# Minibinder design against a Burkholderiales universal stress protein

Target sequence: MYQRILVPVDGSQPANKALAAALQMAKDFNGRVRLIHVVDELAGLSGYDLYGGYPGDLLELIRENGHKILDDAMATAQAAGVEADKVLSDNFGERLGEAVVDAAKRWNADLIVIGTHGRRGIGRVLLGSGAEQIIRLAPVPVLVVRSPESGKAAKAGT

Starting binder: QPVYIITAKNKEGLKMAFKVILWFYRRYFADDDYDDDDDDDALEIFYELVKSFLRSAARILSQ

In silico complex, binder last:
């Protein structure tokens, strides 16, 4: 069975842990990975978009940062010996979860692997709105990989 | 408290989700080379994966 694993990346530790798991699965199943970065800054700046657009210099800087994140993830995939490619999603107003699900549909992904911080709670994981949206809308399985939010912090509370 | 969730929406998705669970089991319990993975709570992770898989399976197979 051929595996096409879509992995959202943003340079964070949860995303890096999810990527490591996805790469090991792809290697073991002789599959491939598509790396996607969603430029979420565009959604967060809509309140300042009174001129019908984001200033060109700032937009290019944000895109350049997105490409650096993808390049770092590509290097990780190449070091693991896994076939990978990359996609930058930079649509204004598109939420992260919508962008990821759309990319999965267009690429015919078999699996989406996402990272999230596991939050302490009343016996359940509090997923971020992007992860919740991906799980709700995805037409394929979603593997959610938890990374501790405080990293290696001892018993320090949040 | 590590938490892993695997979801599925249809029978094809269940097949893939089952492969992910088998992959996890093989990597962390059946092969000595994988027993030293950085995940501290492999047993809890496996349990959560199986529980989420069974929830999806029950929903899909009852349709």
């Amino acid at each position: 069975m051929y595996q096409r694993i879509l992995v959202p990346v943003d340079g964070s530790q949860p995303a890096n842990k999810a990527l490591a798991a996805a790469l090991q699965m792809a290697k073991d199943f002789n599959g491939r990975v598509r790396l996607i970065h969603v430029v979420d800054e565009l959604a967060g700046l809509s309140g300042y978009d009174l001129y019908g657009g984001y200033p060109g210099d700032l937009l290019e800087l944000i895109r350049e940062n997105g490409h650096k994140i993808l390049d770092d993830a590509m290097a990780t995939a190449q070091a693991a010996g896994v076939e990978a490619d990359k996609v930058l999603s930079d649509n204004f107003g598109e939420r992260l979860g919508e962008a990821v699900v759309d990319a999965a549909k267009r690429w015919n992904a078999d699996l989406i692997v996402i990272g999230t911080h596991g939050r302490r709670g009343i016996g359940r994981v509090l997923l971020g709105s992007g992860a919740e949206q991906i799980i709700r809308l995805a037409p394929v399985p979603v593997l959610v990989v938890r990374s501790p939010e405080s990293g290696k912090a001892a018993k320090a509370g949040t | 408290q590590p938490v892993y969730i695997i979801t599925a929406k249809n029978k094809e998705g269940l097949k893939m989700a089952f492969k992910v669970i088998l992959w996890f089991y093989r990597r962390y319990f059946a092969d000595d080379d994988y027993d030293d993975d950085d995940d501290d709570d492999a047993l809890e992770i496996f349990y959560e994966l199986v529980k989420s898989f069974l929830r999806s399976a029950a929903r899909i197979l009852s349709q």

Binding was never measured; all structures and outcomes described here are computational predictions.

## The binder's first strand and its neighbours

Design 1 carried p.Val3Arg/p.Thr7Val, both in the binder's first strand, and was predicted to bind better than the starting design. Val3 had rested against target Val125 and Arg146; Arg3 instead formed a backbone hydrogen bond with Arg146, despite their like charges. Val7 lost the threonine's side-chain hydrogen bond to target Val142, kept the backbone pairing and added nonpolar contact with target Ile135. Longer strand pairing or the new packing could explain the gain. This design became the parent, the base for further mutations.

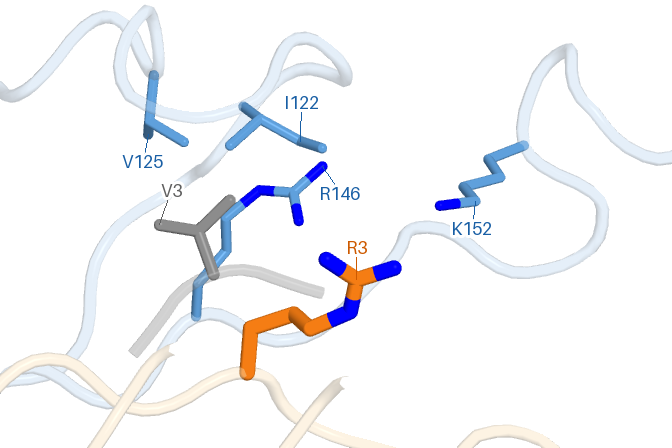
Binder p.Val3Arg near target Val125 and Arg146, with the old side chain gray, the new one orange and target residues blue. These views use one predicted model apiece and draw its polar contacts as dashes; the text follows the consensus of the predictions, so the two can differ.

Design 2, p.Tyr4Trp/p.Ile5Trp/p.Gly13Trp/p.Trp23Arg, was predicted to bind far worse than the parent. It could not be placed reliably on the target, so only the old contacts offered clues. In the strand, Tyr4 had lain against target Leu143 and Val145, and Ile5 had paired with target Val144. In the first helix, Gly13 had grazed target Pro141, while Trp23 had covered target Gln24, Met25, Asp28 and Phe29. Added bulk, loss of that broad aromatic contact, or both may have disrupted the fit.

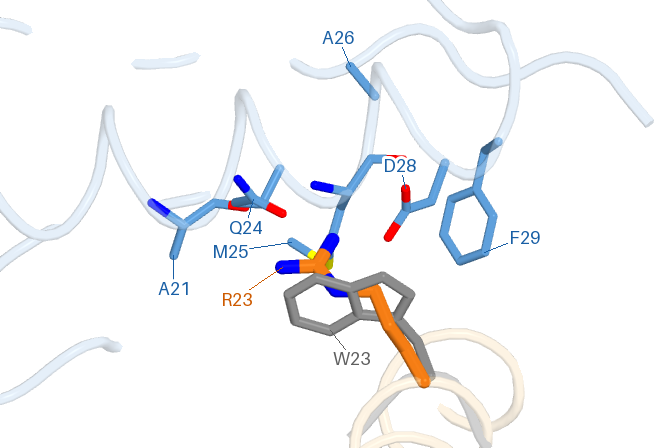
Binder p.Trp23Arg, laid onto the parent's pose, near target Gln24, Met25, Asp28 and Phe29.

Design 3 changed the loops flanking the strand with p.Gln1Tyr/p.Lys9Met and left predicted binding about the same. Either residue at position 1 only brushed target Pro148. Lys9 had hydrogen-bonded to the backbone of target Ile135, Arg136 and Ala138, which the methionine side chain could not do. Those bonds may have been dispensable, or offset by a new contact between binder Ala8 and target Pro141.

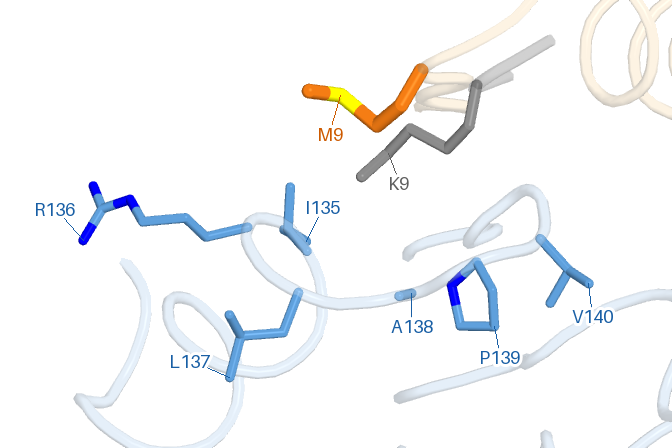
Binder p.Lys9Met near target Ile135, Arg136 and Ala138.

## Around target Leu143 and Arg146

With p.Phe24Tyr/p.Leu49Lys, in the first and second helices respectively, design 4 was predicted to bind far worse. Tyr24 met target Leu143 as Phe24 had, but Lys49 lost the leucine's faint contact there, and binder Tyr4 came away from target Val145. A charge at a probably sheltered, nonpolar position may have disturbed the binder's own packing.

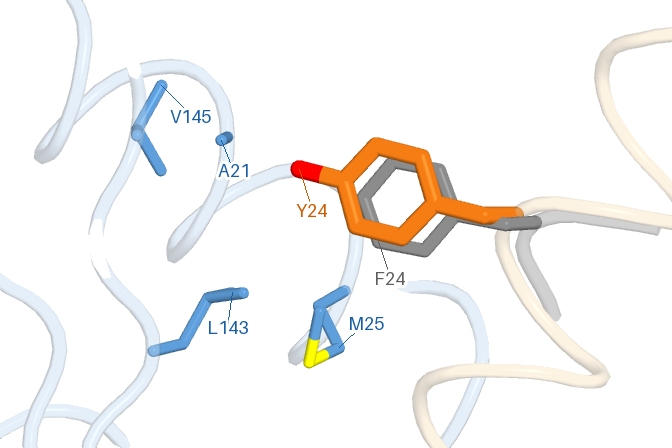
Binder p.Phe24Tyr near target Met25, Leu143 and Val145.

Design 5, p.Arg3Lys/p.Phe24Tyr, was predicted to bind about as well as the parent. Lys3 preserved the backbone bond to target Arg146. Tyr24 had no lasting contact with target Leu143, while binder Arg27 gained one with target Gln24. Since Tyr24 was tolerated here, Lys49 was the likelier cause of the loss in design 4.

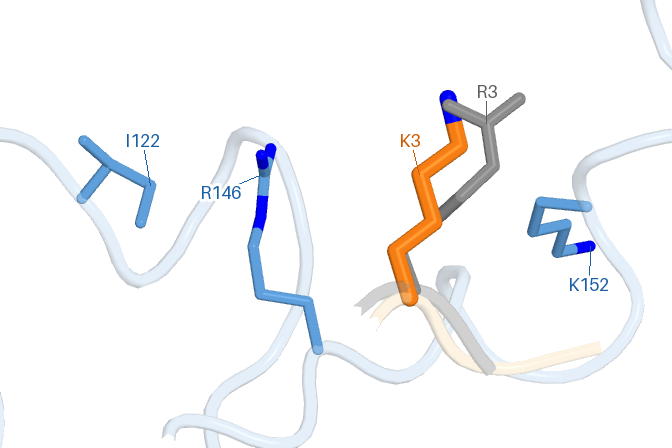
Binder p.Arg3Lys near target Arg146 and Lys152.

Predicted binding was essentially unchanged in design 6, p.Arg3Trp/p.Lys9Trp. Trp3 kept the backbone bond to target Arg146 and lay against that residue without a like charge. Trp9 packed against target Ile135 and bonded to its backbone, but lost the bonds to target Arg136 and Ala138. Both sites apparently had room for a large ring, without net benefit, and design 1 remained the parent.

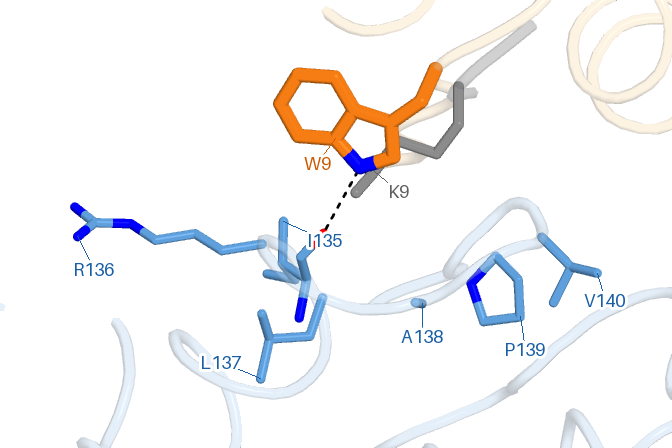
Binder p.Lys9Trp near target Ile135, Arg136 and Ala138.

## The binder's N-terminus, loop and helices

Design 7 introduced p.Pro2Leu/p.Tyr4Phe and was predicted to bind better, making it the new parent. Just ahead of the strand, Pro2 had only skimmed the target, whereas Leu2 settled against target Lys17, Val145 and Ser147. Phe4 retained the tyrosine's contacts with target Leu143 and Val145. The leucine's longer nonpolar reach was a plausible source of the gain, although it was not tested alone.

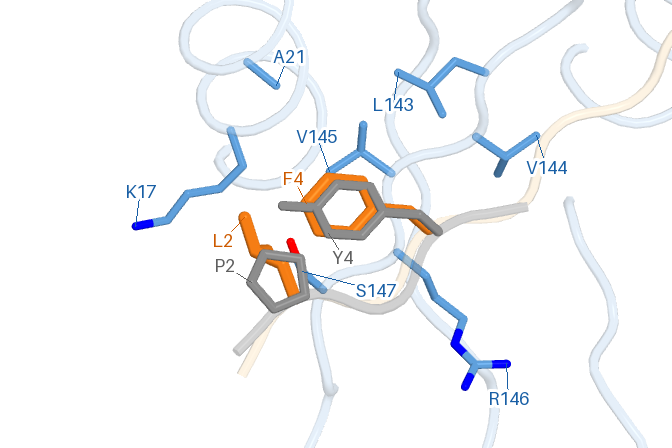
Binder p.Pro2Leu/p.Tyr4Phe near target Lys17, Leu143, Val145 and Ser147.

For design 8, p.Lys9Leu/p.Arg27Phe/p.Asp40Met/p.Glu44Lys, the prediction was far worse binding. Leu9 lost the hydrogen bonds to the backbone of target Ile135 and Arg136. In the first helix, Phe27 still touched target Gln24 but gave up the arginine's salt bridge to target Asp28, and Met16 left target Asp110. Positions 40 and 44, in the second helix, had no stable target contact before or after. As Lys9 had been replaceable, the lost salt bridge or changes within the binder may have mattered more.

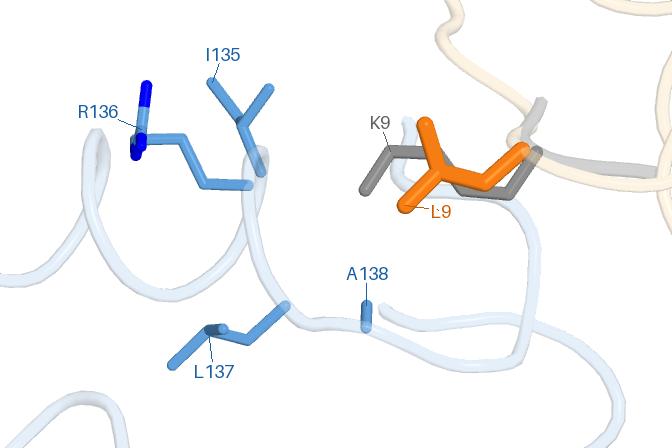
Binder p.Lys9Leu near target Ile135, Arg136 and Ala138.

## Along the paired strands

Design 9, p.Arg3His/p.Ile5Tyr, was predicted to bind worse. The backbone bonds to target Arg146 and Val144 survived, and Tyr5 added packing against Val144, but binder Phe24 lost contact with target Leu143. The altered strand may have shifted how the helix sat.

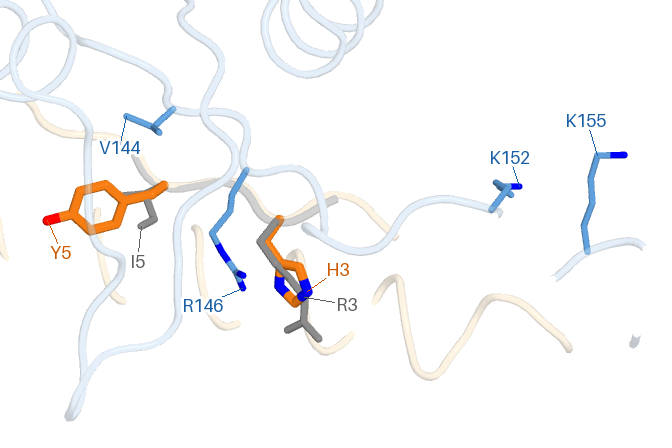
Binder p.Arg3His/p.Ile5Tyr near target Val144 and Arg146.

Design 10 restored two starting residues through p.Arg3Val/p.Val7Thr and was predicted to bind far worse. Backbone pairing held at both positions, and Thr7 regained its extra bond to target Val142. However, position 3 no longer packed against target Arg146, position 7 left target Ile135, and Phe24 left target Leu143. This suggested that side-chain packing mattered beyond the pairing itself.

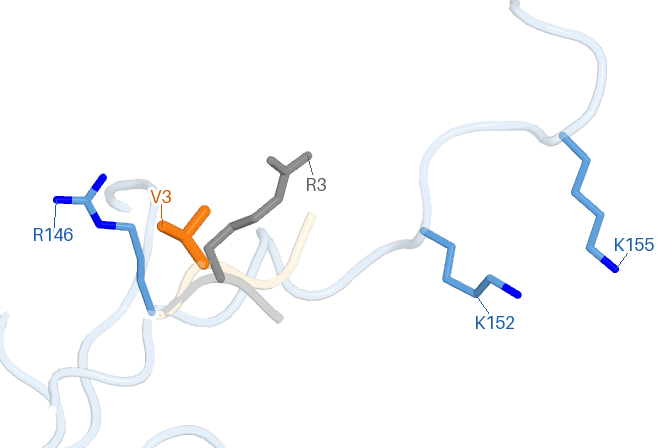
Binder p.Arg3Val near target Arg146, Lys152 and Lys155.

Far worse binding was also predicted for design 11, p.Gln1Pro/p.Arg3Tyr/p.Phe4Tyr/p.Val7Thr. Pro1 stayed peripheral, and both tyrosines kept their predecessors' contacts. Thr7 again traded packing on target Ile135 for a bond to target Val142, and binder Phe24 again left target Leu143. The contacts did not single out one mutation.

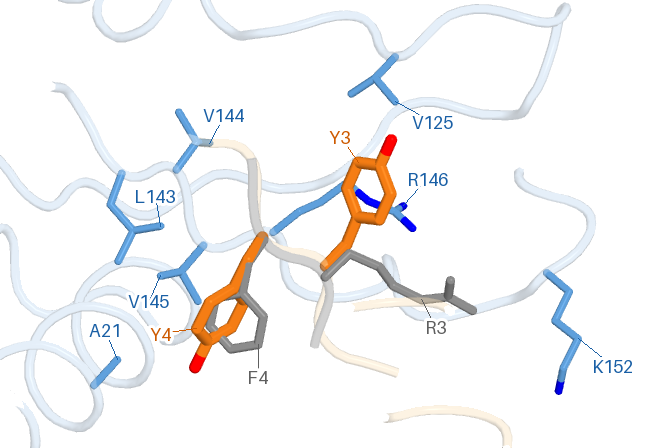
Binder p.Arg3Tyr/p.Phe4Tyr near target Leu143, Val145 and Arg146.

## Around target Pro141 and Val142

Design 12, p.Ile6Leu/p.Gly13Leu, was predicted to bind far worse, and no dependable arrangement of the complex emerged. In the parent, strand residue Ile6 sat against target Pro141 and Leu143, with helix residue Gly13 also close to Pro141. Changing the branching of one while enlarging the other may have crowded this corner.

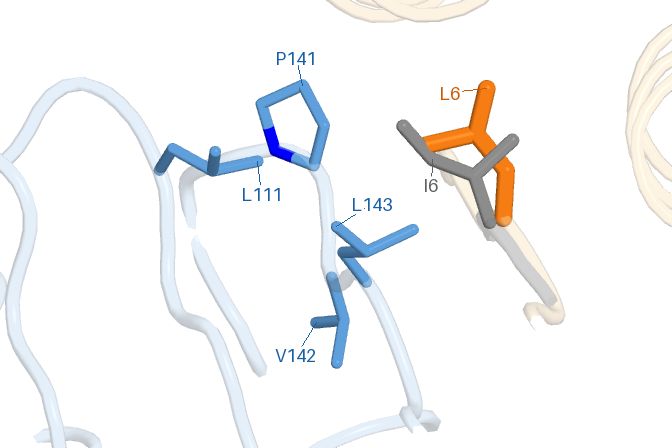
Binder p.Ile6Leu near target Leu111, Pro141 and Leu143.

Design 13, p.Phe4Tyr/p.Val7Thr, roughly matched the parent in predicted binding and was not carried forward. Tyr4 still covered target Leu143 and Val145. Thr7 stayed paired with target Val142 but lost Ile135, while binder Ile5 gained packing on target Val144. This tolerance pointed to position 3, alone or in combination, as a cause of the losses in designs 10 and 11.

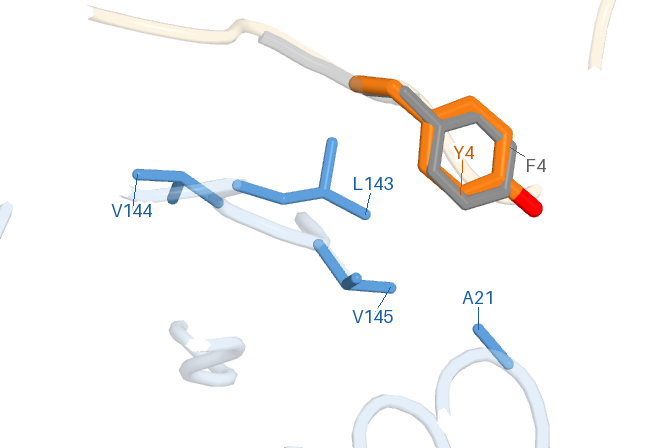
Binder p.Phe4Tyr near target Ala21, Leu143 and Val145.

The mutations p.Arg3Val/p.Gly13Trp gave design 14, which was predicted to bind far worse. Val3 kept only the backbone bond to target Arg146. Trp13 reached target Asp110, Val140 and Pro141 and bonded to the backbone of Pro139. Elsewhere, binder Phe4 gained target Ala21, but Leu2 lost target Val145 and Phe24 lost target Leu143. The bulky ring may have made its contacts by displacing others, though Val3 could also have been responsible.

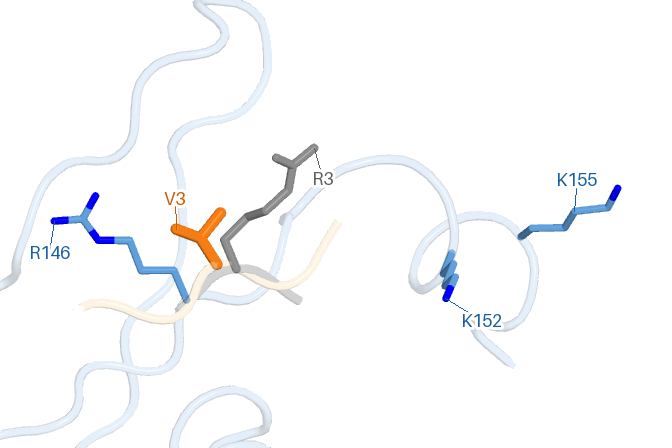
Binder p.Arg3Val beside target Arg146, Lys152 and Lys155.

## The helix face over target Leu143

Design 15 combined p.Gln1Ser/p.Phe24Ile/p.Asp38Asn/p.Lys51Arg, was predicted to bind better and became the parent. Ile24 rested on target Leu143 as Phe24 had, and Ser1, like Gln1, only grazed target Arg146 and Pro148. Loop position 38 and second-helix position 51 made no persistent target contact in either form. A smaller nonpolar residue may have suited position 24, but the contacts did not explain the gain.

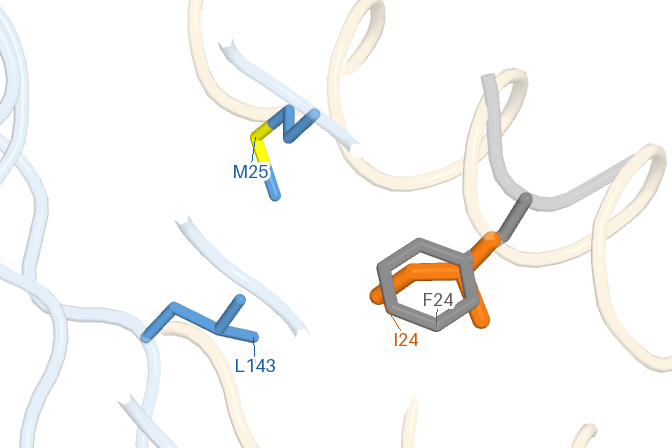
Binder p.Phe24Ile near target Met25 and Leu143.

Design 16, p.Arg3Tyr/p.Ile24Tyr, was predicted to bind far worse than that parent. Tyr3 kept its backbone bond but moved its packing from target Arg146 to Pro148. Tyr24 lost target Leu143, and binder Glu48 lost its salt bridge to target Arg146. Because design 5 had tolerated Tyr24, the changes around Arg146 may have contributed, along with the removal of isoleucine.

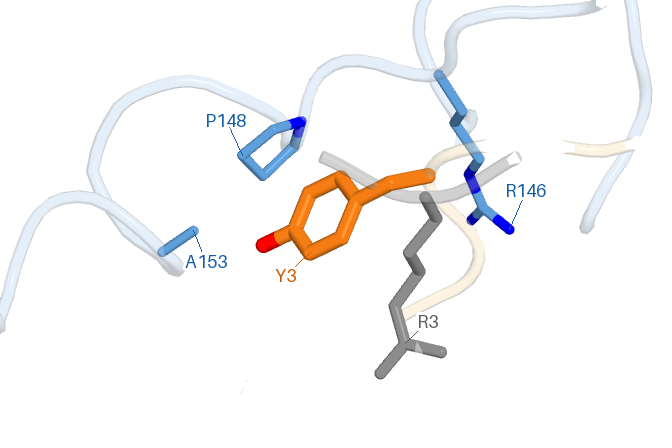
Binder p.Arg3Tyr near target Arg146 and Pro148.

## The whole interface

Design 15 was the best overall, with a confidently modelled interface and far better predicted binding than the start. It accumulated p.Gln1Ser/p.Pro2Leu/p.Val3Arg/p.Tyr4Phe/p.Thr7Val/p.Phe24Ile/p.Asp38Asn/p.Lys51Arg.

Final binder: SLRFIIVAKNKEGLKMAFKVILWIYRRYFADDDYDDDNDDDALEIFYELVRSFLRSAARILSQ

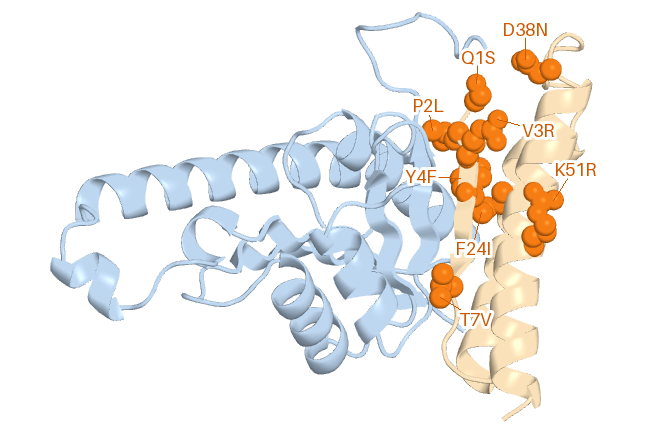
The final complex, with the target pale blue, the binder pale orange and side chains that differ from the start as orange spheres.

The predictions favored a binder strand whose positions 3, 5 and 7 paired with the backbone of target Arg146, Val144 and Val142. Nonpolar side chains accompanied that pairing: Leu2, Phe4 and Ile6 over target Val145 and Leu143, and Val7 against target Ile135, although Tyr4 with Thr7 was tolerated. Position 3 accepted Arg, Lys or Trp, and position 9 accepted Lys, Met or Trp.

On the first helix, the favored design placed nonpolar Met16, Val20 and Ile24 across target Pro141, Leu111, Met25 and Leu143, and the large ring of Trp23 against the target helix, hydrogen-bonded to Asp28. On the second, acidic Glu48 met target Arg146. Binder positions 16, 20 and 48 were never varied.

The predictions disfavored designs that enlarged Gly13, put bulky aromatics at position 5 or Val, His or Tyr at position 3, charged position 49, or replaced Trp23 or Arg27. Each of these came with other mutations, so the individual warnings remain inferences.